Target, a ricin B lectin domain-containing protein from Agaricomycetes: MSQIQTGRYNIVNVKQRTVATLADPNDGTPLSADTSNFVDTAKWNVTRLGNGKYQLQNVGSANYANVVSRPPVGSTVEGRNAPTQWVIQETRVRGQYTIATTDSRLFWGLIDEETGTSVELAGSATDQRNWWIFTPTR

Starting nanobody binder, numbered sequentially: EVQLQASGGGLVQAGGSLRLSCAASRSVEDLLVLGWYRQAPGKQRELVASILAGISITYPDSVKGRFAISRDNAENTVYLQMNSLKPEDTAVYYCNTQRGASINFWGQGTQVTVSS

Predicted complex (target, then binder):
């Protein structure tokens, strides 16, 4: 089963055990890793669209997770006032997901657990650094 | 800083059951990694159960099928249900949370002793 339903979530990296955050409402601010999951900057309104793809809007800033057009590997995922769409698919491990560009080729990832490390697009669908858990939150 | 307090240990015969409790000073919903570890005399502390993000649960083979971790958000508590206990499960049991993957916070332990 395992489509993510529309709701409010923390988005937790499987390998690094940190959350994706958006620290401020400035256009272009990179999404980054943090350990504090109880603050609004770590909370995402995740919307499943009619085409089965997703928009992710930060609760703290109201900005959307977005990326440059035709992004190369290594592009940062950034907050912007305009939405874009993401593909969220369960991995071979139940309850763990990739978050991918709409062509399904590049995936959100974190290279380490350090606070402030940018969420960047990576090429591997099977690296746990690019896998995420969506945990309902208040 | 988080404070954790494990309780519920005791003496039990082989084949018996115990339920350990861990009270947290912060909401367990806000603790991304919750776990139970044990340490027998002369051995290193080892993982026996963990929950990542309230969803992803891990057990080592030595306890899989016999132990179950859970959390109760309303009671702000993490549990370890231990069934089919064996003498080799004798240890001090600790509850734990982590900051990221590397930094551990430990509660005081509770002794579990399984007699043959």
């Amino acid at each position: 089963m395992s489509q993510i339903q529309t709701g409010r979530y923390n988005i937790v990296n499987v390998k690094q055990r940190t959350v994706a955050t958006l620290a401020d409402p400035n256009d272009g601010t990179p999404l980054s890793a943090d350990t504090s999951n109880f603050v609004d900057t770590a909370k995402w309104n995740v919307t499943r669209l009619g085409n089965g793809k997703y928009q992710l809007q930060n609760v703290g800033s109201a900005n959307y997770a977005n990326v440059v057009s035709r992004p190369p590997v290594g592009s940062t995922v950034e907050g912007r006032n305009a939405p874009t769409q993401w593909v969220i698919q369960e991995t071979r491990v139940r309850g763990q997901y990739t978050i991918a560009t709409t062509d399904s080729r590049l995936f959100w990832g974190l290279i380490d657990e350090e606070t402030g490390t940018s969420v960047e697009l990576a090429g591997s669908a099977t690296d746990q650094r690019n896998w995420w858990i969506f945990t309902p939150t208040r | 800083e988080v404070q954790l307090q494990a309780s519920g240990g005791g003496l039990v015969q082989a084949g018996g059951s115990l339920r350990l409790s861990c009270a947290a000073s912060r909401s367990v919903e806000d603790l991304l990694v919750l776990g139970w570890y044990r340490q027998a005399p002369g051995k290193q502390r080892e993982l026996v159960a963990s929950i990542l993000a309230g969803i992803s649960i891990t057990y080592p083979d030595s306890v899989k099928g016999r132990f179950a971790i859970s959390r109760d958000n309303a009671e702000n508590t993490v549990y370890l249900q231990m069934n089919s206990l064996k003498p080799e499960d004798t240890a001090v049991y600790y509850c734990n949370t982590q900051r990221g993957a590397s930094i551990n916070f430990w509660g005081q332990g509770t002794q579990v002793t399984v007699s043959s």

Every structure and binding outcome here is predicted rather than measured.

## Step 1: L32Y

Problem: The baseline, or best design so far, is the starting nanobody. Its CDR1 residue Leu32 rests against target Val12, Val19 and Asn37. After L32Y, how well does it bind?

Solution: Probably far less well, so Leu32 stays. No reliable binding pose emerges, perhaps because tyrosine is too bulky for this partly hydrophobic spot.

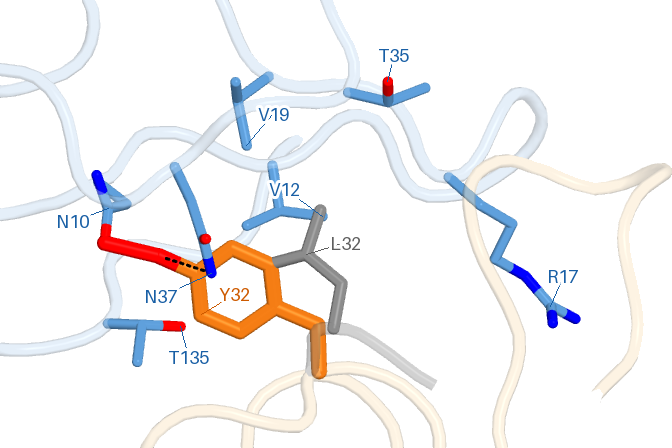
L32Y, with the old side chain gray, the new one orange and target residues, including Val12, Val19 and Asn37, blue. These views use one predicted model apiece and draw its polar contacts as dashes; the discussion ignores those that don't recur across predictions.

## Step 2: L31D

Problem: Binder Leu31, in CDR1, has no steady target contact. Is the L31D variant better, worse or the same as the baseline?

Solution: Far worse, by prediction, and it is dropped. Its placement is uncertain, and contacts do not explain why. Leucine may help support the loop.

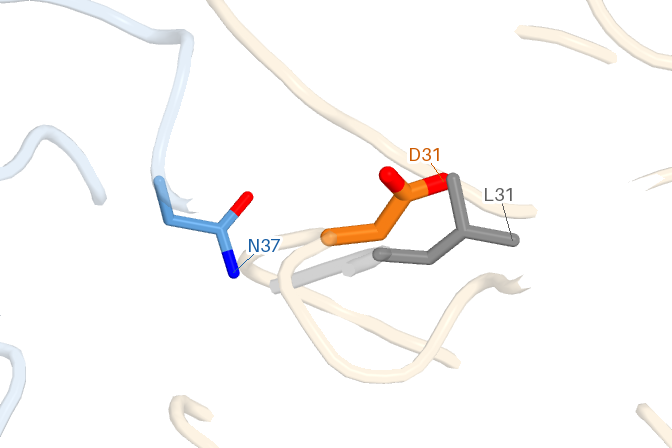
L31D laid onto the baseline pose, near target Asn37.

## Step 3: A101G

Problem: In CDR3, Ala101 lies against target Arg17, and its backbone hydrogen-bonds to target Gln16 and Glu113. Is binding gained or reduced with A101G?

Solution: Predicted binding is greatly reduced, so alanine remains. Glycine only grazes Arg17 and Glu113, without those hydrogen bonds. Removing the methyl group probably costs packing and loosens the backbone.

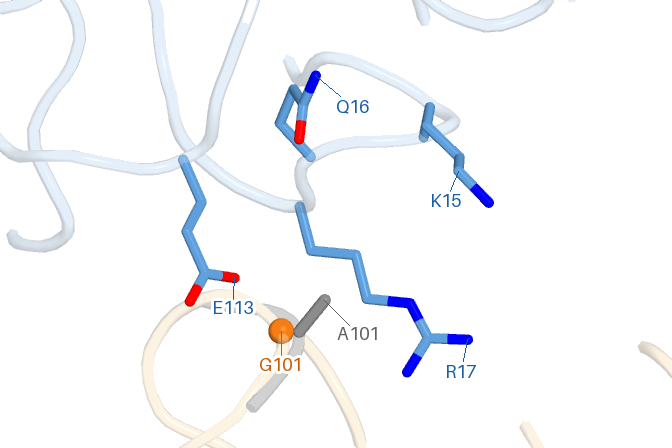
A101G beside target Gln16, Arg17 and Glu113.

## Step 4: A53Y

Problem: Ala53, in CDR2, touches target Val12 and Ile133 and makes a backbone hydrogen bond to target Thr135. Is binding lower or higher after A53Y?

Solution: It is computed to be much lower, and the baseline holds. The variant cannot be placed reliably, suggesting that an aromatic ring overfills the space.

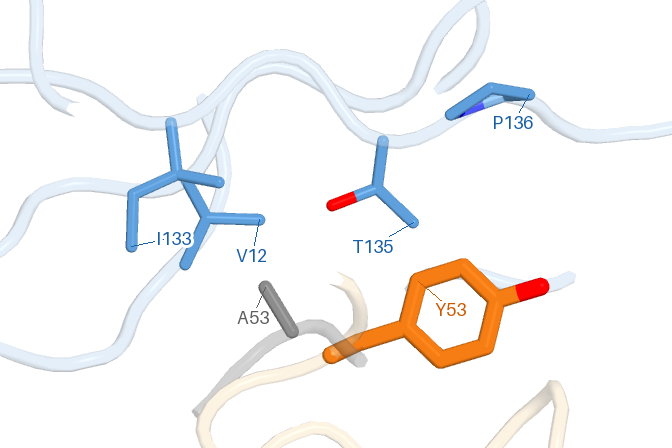
A53Y laid onto the baseline pose, near target Val12, Ile133 and Thr135.

## Step 5: I57A

Problem: Ile57, also in CDR2, makes no lasting contact with the target. After I57A, how well does the nanobody bind?

Solution: Probably much less well, so the edit is discarded. Alanine makes no lasting contact either. Among shifts elsewhere, binder Ala53 loses its packing against target Val12 and Ile133, and binder Ser50 replaces Gln98 in hydrogen-bonding to target Arg17. Isoleucine may brace CDR2 from behind.

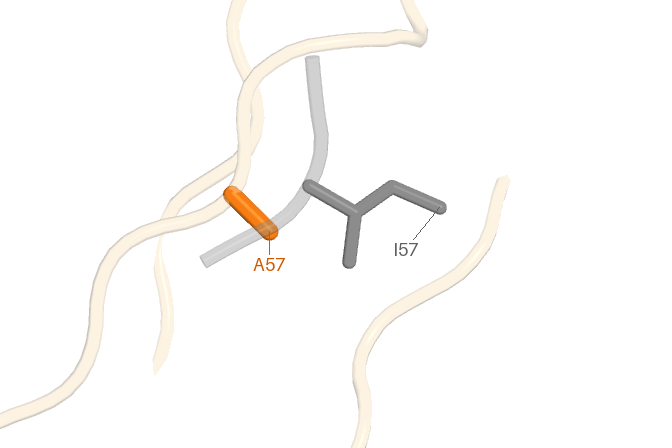
I57A, with no target residue close enough to draw.

## Step 6: L52S

Problem: CDR2's Leu52 nestles against target Val14, Arg17 and Ile133. Is L52S better, worse or the same for binding?

Solution: The prediction is far worse, and leucine is retained. No convincing complex forms. Small, polar serine probably cannot cover this largely hydrophobic patch.

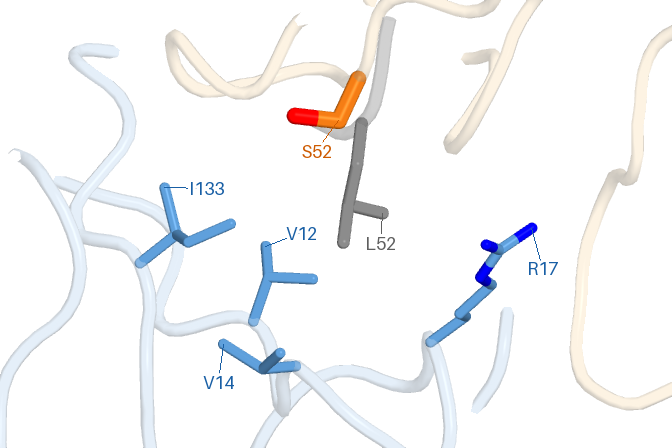
L52S laid onto the baseline pose, near target Val14, Arg17 and Ile133.

## Step 7: G100W

Problem: Gly100, in CDR3, only brushes target Gln16, Arg17, Thr18, Thr35 and Glu113. Is binding gained or reduced with G100W?

Solution: Modelled binding is sharply reduced, so glycine stays. The pose becomes uncertain. A loop running this close to the target likely has no room for tryptophan, or needs glycine's backbone freedom.

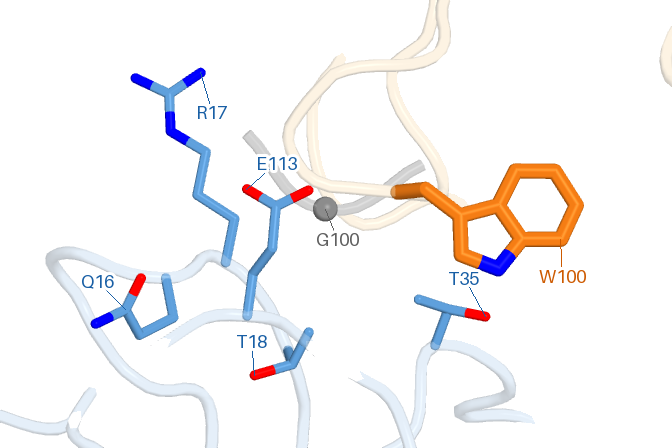
G100W laid onto the baseline pose, near target Gln16, Arg17, Thr18, Thr35 and Glu113.

## Step 8: L52R

Problem: Binder Leu52 meets target Val14, Arg17 and Ile133 with a nonpolar side chain. Is binding lower or higher after L52R?

Solution: Much lower in the prediction, leaving the baseline unchanged. There is no dependable pose. Arginine would bring positive charge onto a hydrophobic patch beside Arg17, plausibly adding repulsion to a poor fit.

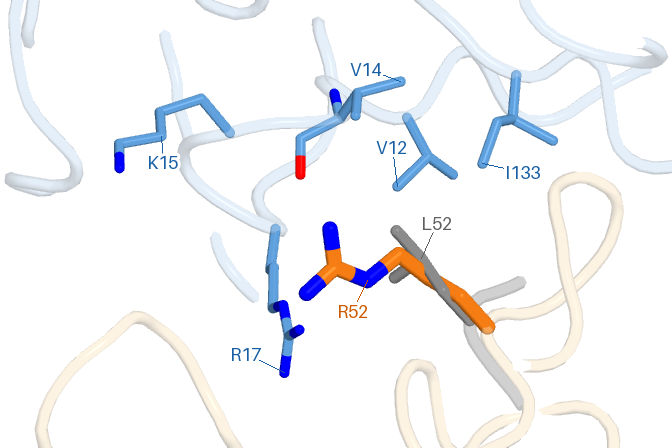
L52R laid onto the baseline pose, near target Val14, Lys15, Arg17 and Ile133.

## Step 9: S56M

Problem: Ser56, in CDR2, hydrogen-bonds to target Gln96. After S56M, how well does the nanobody bind?

Solution: Probably less well, so serine remains. Methionine trades that bond for packing against target Val14 and Ile133. Binder Leu52 shifts from target Val14 to Val12, and binder Asp30 loses its salt bridge to target Arg138. The longer side chain seems to compete for surface that Leu52 already covers.

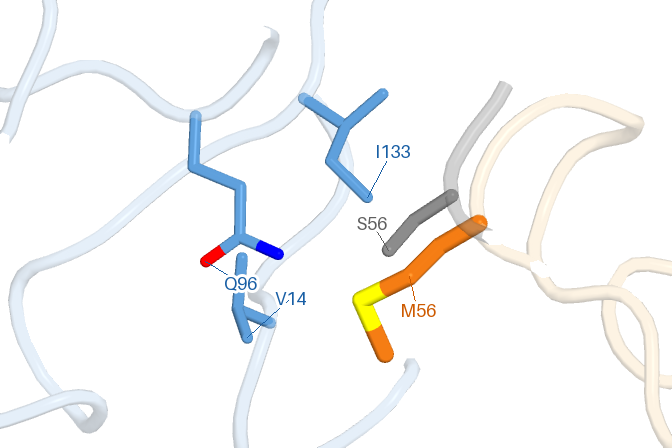
S56M beside target Val14, Gln96 and Ile133.

## Step 10: L52I

Problem: L52I swaps binder Leu52, against target Val14, Arg17 and Ile133, for its isomer. Is the variant better, worse or the same as the baseline?

Solution: It is predicted to be worse and is set aside. Isoleucine keeps Arg17 and Ile133 but misses Val14, while binder Glu29 and Asp30 lose their salt bridges to target Arg138. The setback is smaller than with serine or arginine, suggesting that hydrophobicity helps but shape also matters.

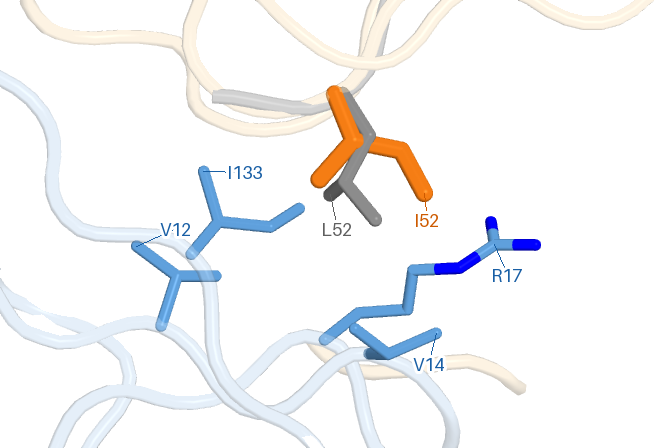
L52I beside target Val14, Arg17 and Ile133.

## Step 11: R99P

Problem: CDR3's Arg99 leans on target Thr35. Is binding gained or reduced with R99P?

Solution: Expected binding falls steeply, so arginine stays. The nanobody finds no trustworthy pose. Proline removes the long side chain and restricts the backbone, which may distort CDR3.

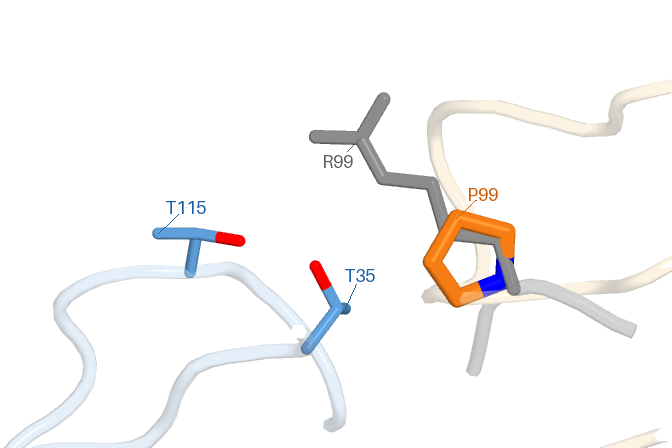
R99P with target Thr35 and Thr115.

## Step 12: A101P

Problem: Binder Ala101 touches target Arg17 and bonds through its backbone to target Gln16 and Glu113. Is binding lower or higher after A101P?

Solution: Far lower, as modelled, and the edit is dropped. Proline merely rests against Glu113. It has no backbone NH to donate, and together with the glycine result, this suggests that the position needs a well-aligned, hydrogen-bonding backbone.

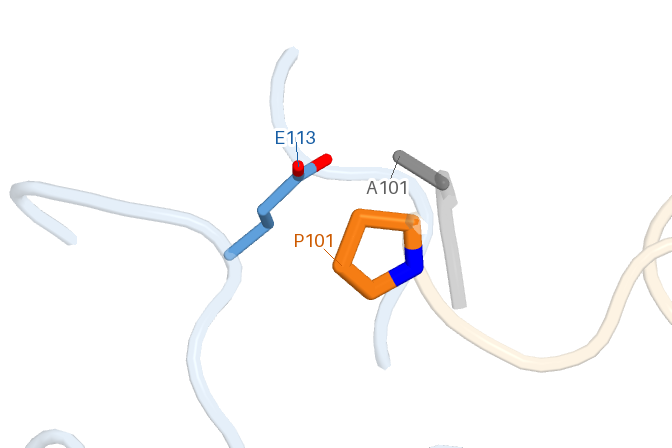
A101P near target Glu113, with the old binder laid onto the new pose.

## Step 13: D30Y

Problem: Asp30, in CDR1, touches target Phe38 and forms a salt bridge with target Arg138. After D30Y, how well does the nanobody bind?

Solution: Probably better, and D30Y enters the baseline. Tyr30 keeps the Phe38 contact, hydrogen-bonds to Arg138 and adds a backbone hydrogen bond to target Asn37. Its ring likely suits the aromatic Phe38, while its hydroxyl can still offer arginine a polar partner.

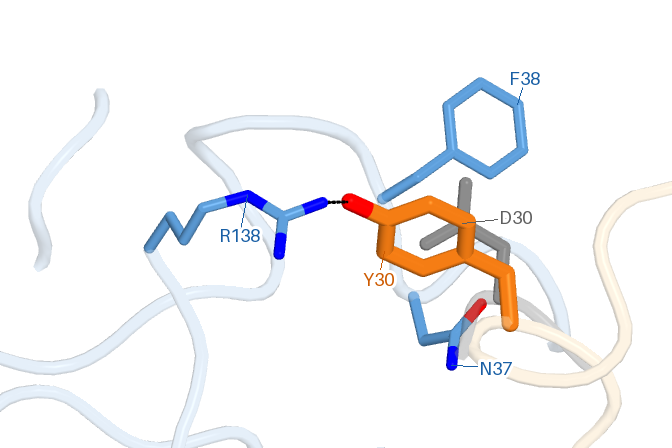
D30Y beside target Asn37, Phe38 and Arg138.

## Step 14: A53E

Problem: Binder Ala53 sits against target Val12 and Ile133, its backbone bonded to target Thr135. Is A53E better, worse or the same as the new baseline?

Solution: Far worse, by prediction, so alanine remains. The complex cannot be modelled with confidence. Burying a charge here is probably costly, and the similar result with tyrosine points to limited space as well.

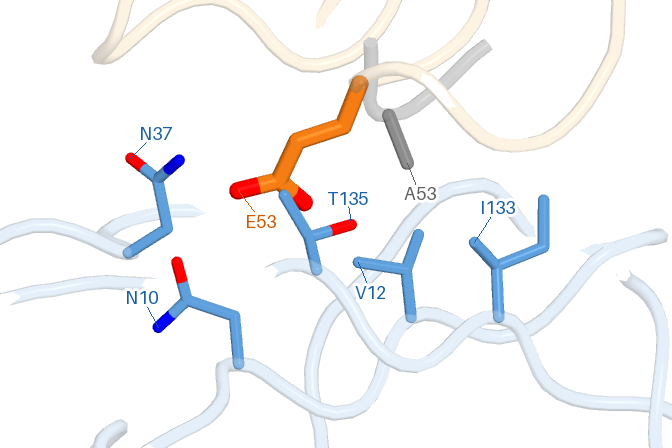
A53E laid onto the baseline pose, near target Val12, Ile133 and Thr135.

## Step 15: L32I

Problem: In the current baseline, binder Leu32 contacts target Val19 and Asn37. Is binding gained or reduced with L32I?

Solution: A gain is predicted, and the baseline becomes D30Y+L32I. Ile32 retains only Asn37, but binder Tyr30 now packs against that residue too. Isoleucine's own contacts do not explain the gain. Its compact, branched shape may settle CDR1 where a tyrosine at position 32 would crowd it.

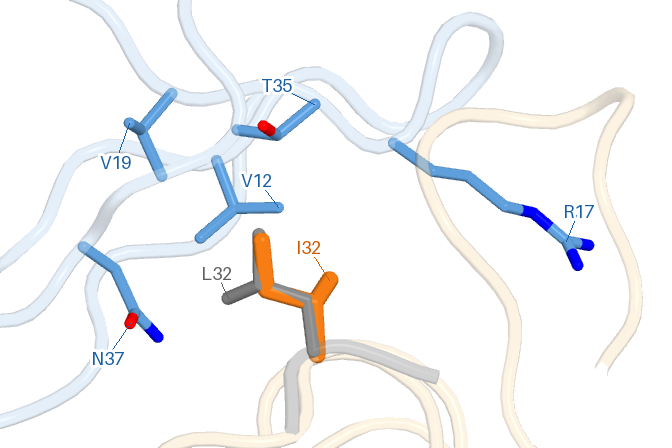
L32I with target Val12, Val19 and Asn37.

## Step 16: Y30K

Problem: Binder Tyr30 lies against target Asn37 and Phe38 and hydrogen-bonds to target Asn37 and Arg138. Is binding lower or higher after Y30K?

Solution: Computed binding is lower, so tyrosine stays. Lysine keeps Phe38 and the backbone bond to Asn37, but loses the Asn37 packing and the Arg138 bond. A flexible, positive side chain is probably a poor neighbor for arginine.

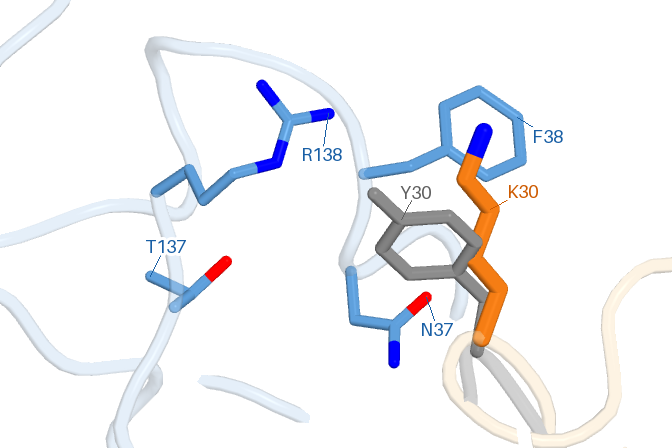
Y30K beside target Asn37, Phe38 and Arg138.

## Step 17: Y30D

Problem: Y30D restores the original aspartate where binder Tyr30 engages target Asn37, Phe38 and Arg138, now with Ile32 present. How well does this variant bind?

Solution: Probably less well, and the baseline stands. Asp30 touches only Phe38 and does not recover its earlier salt bridge. Tyrosine therefore appears to help with either leucine or isoleucine at position 32.

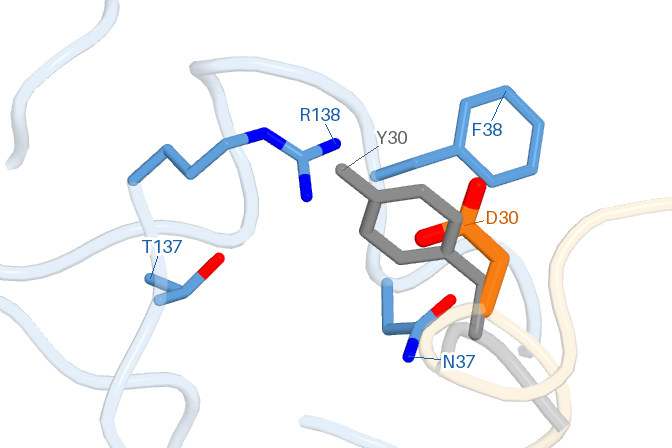
Y30D beside target Asn37, Phe38 and Arg138.

## What this target wants

The best design is D30Y+L32I, with a confidently modelled interface and far better predicted binding than the start: EVQLQASGGGLVQAGGSLRLSCAASRSVEYLIVLGWYRQAPGKQRELVASILAGISITYPDSVKGRFAISRDNAENTVYLQMNSLKPEDTAVYYCNTQRGASINFWGQGTQVTVSS

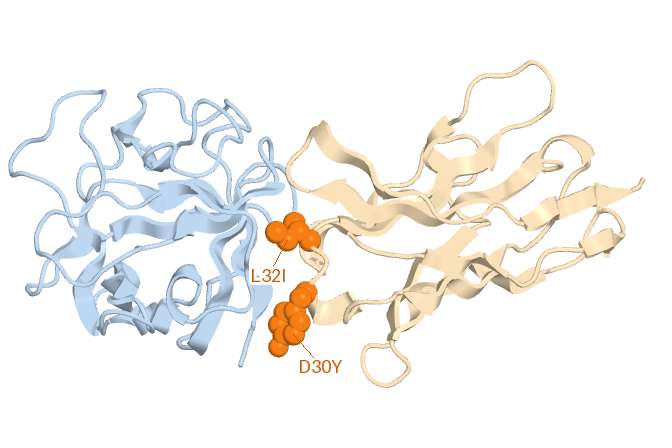
The final complex, with the target pale blue, the binder pale orange and the side chains from D30Y+L32I as orange spheres.

In CDR1, the predictions favor tyrosine at position 30, combining packing and hydrogen bonds around target Asn37, Phe38 and Arg138, and a compact isoleucine at 32. In CDR2, they favor hydrophobic Leu52 and small Ala53 over target Val12, Val14 and Ile133, with polar Ser56 reaching target Gln96. In CDR3, they favor keeping Arg99, Gly100 and Ala101, whose backbone pairs with target Gln16 and Glu113. Binder Glu29, Val33, Ile55, Gln98 and Ser102 also contact the target, though no step tests them.

The predictions disfavor large aromatics at binder positions 32, 53 and 100, the charged replacements tried at 30, 52 and 53, proline at 99 or 101, and glycine at 101. They also favor leaving Leu31 and Ile57 in place, since these may support the loops despite having no steady contact with the target.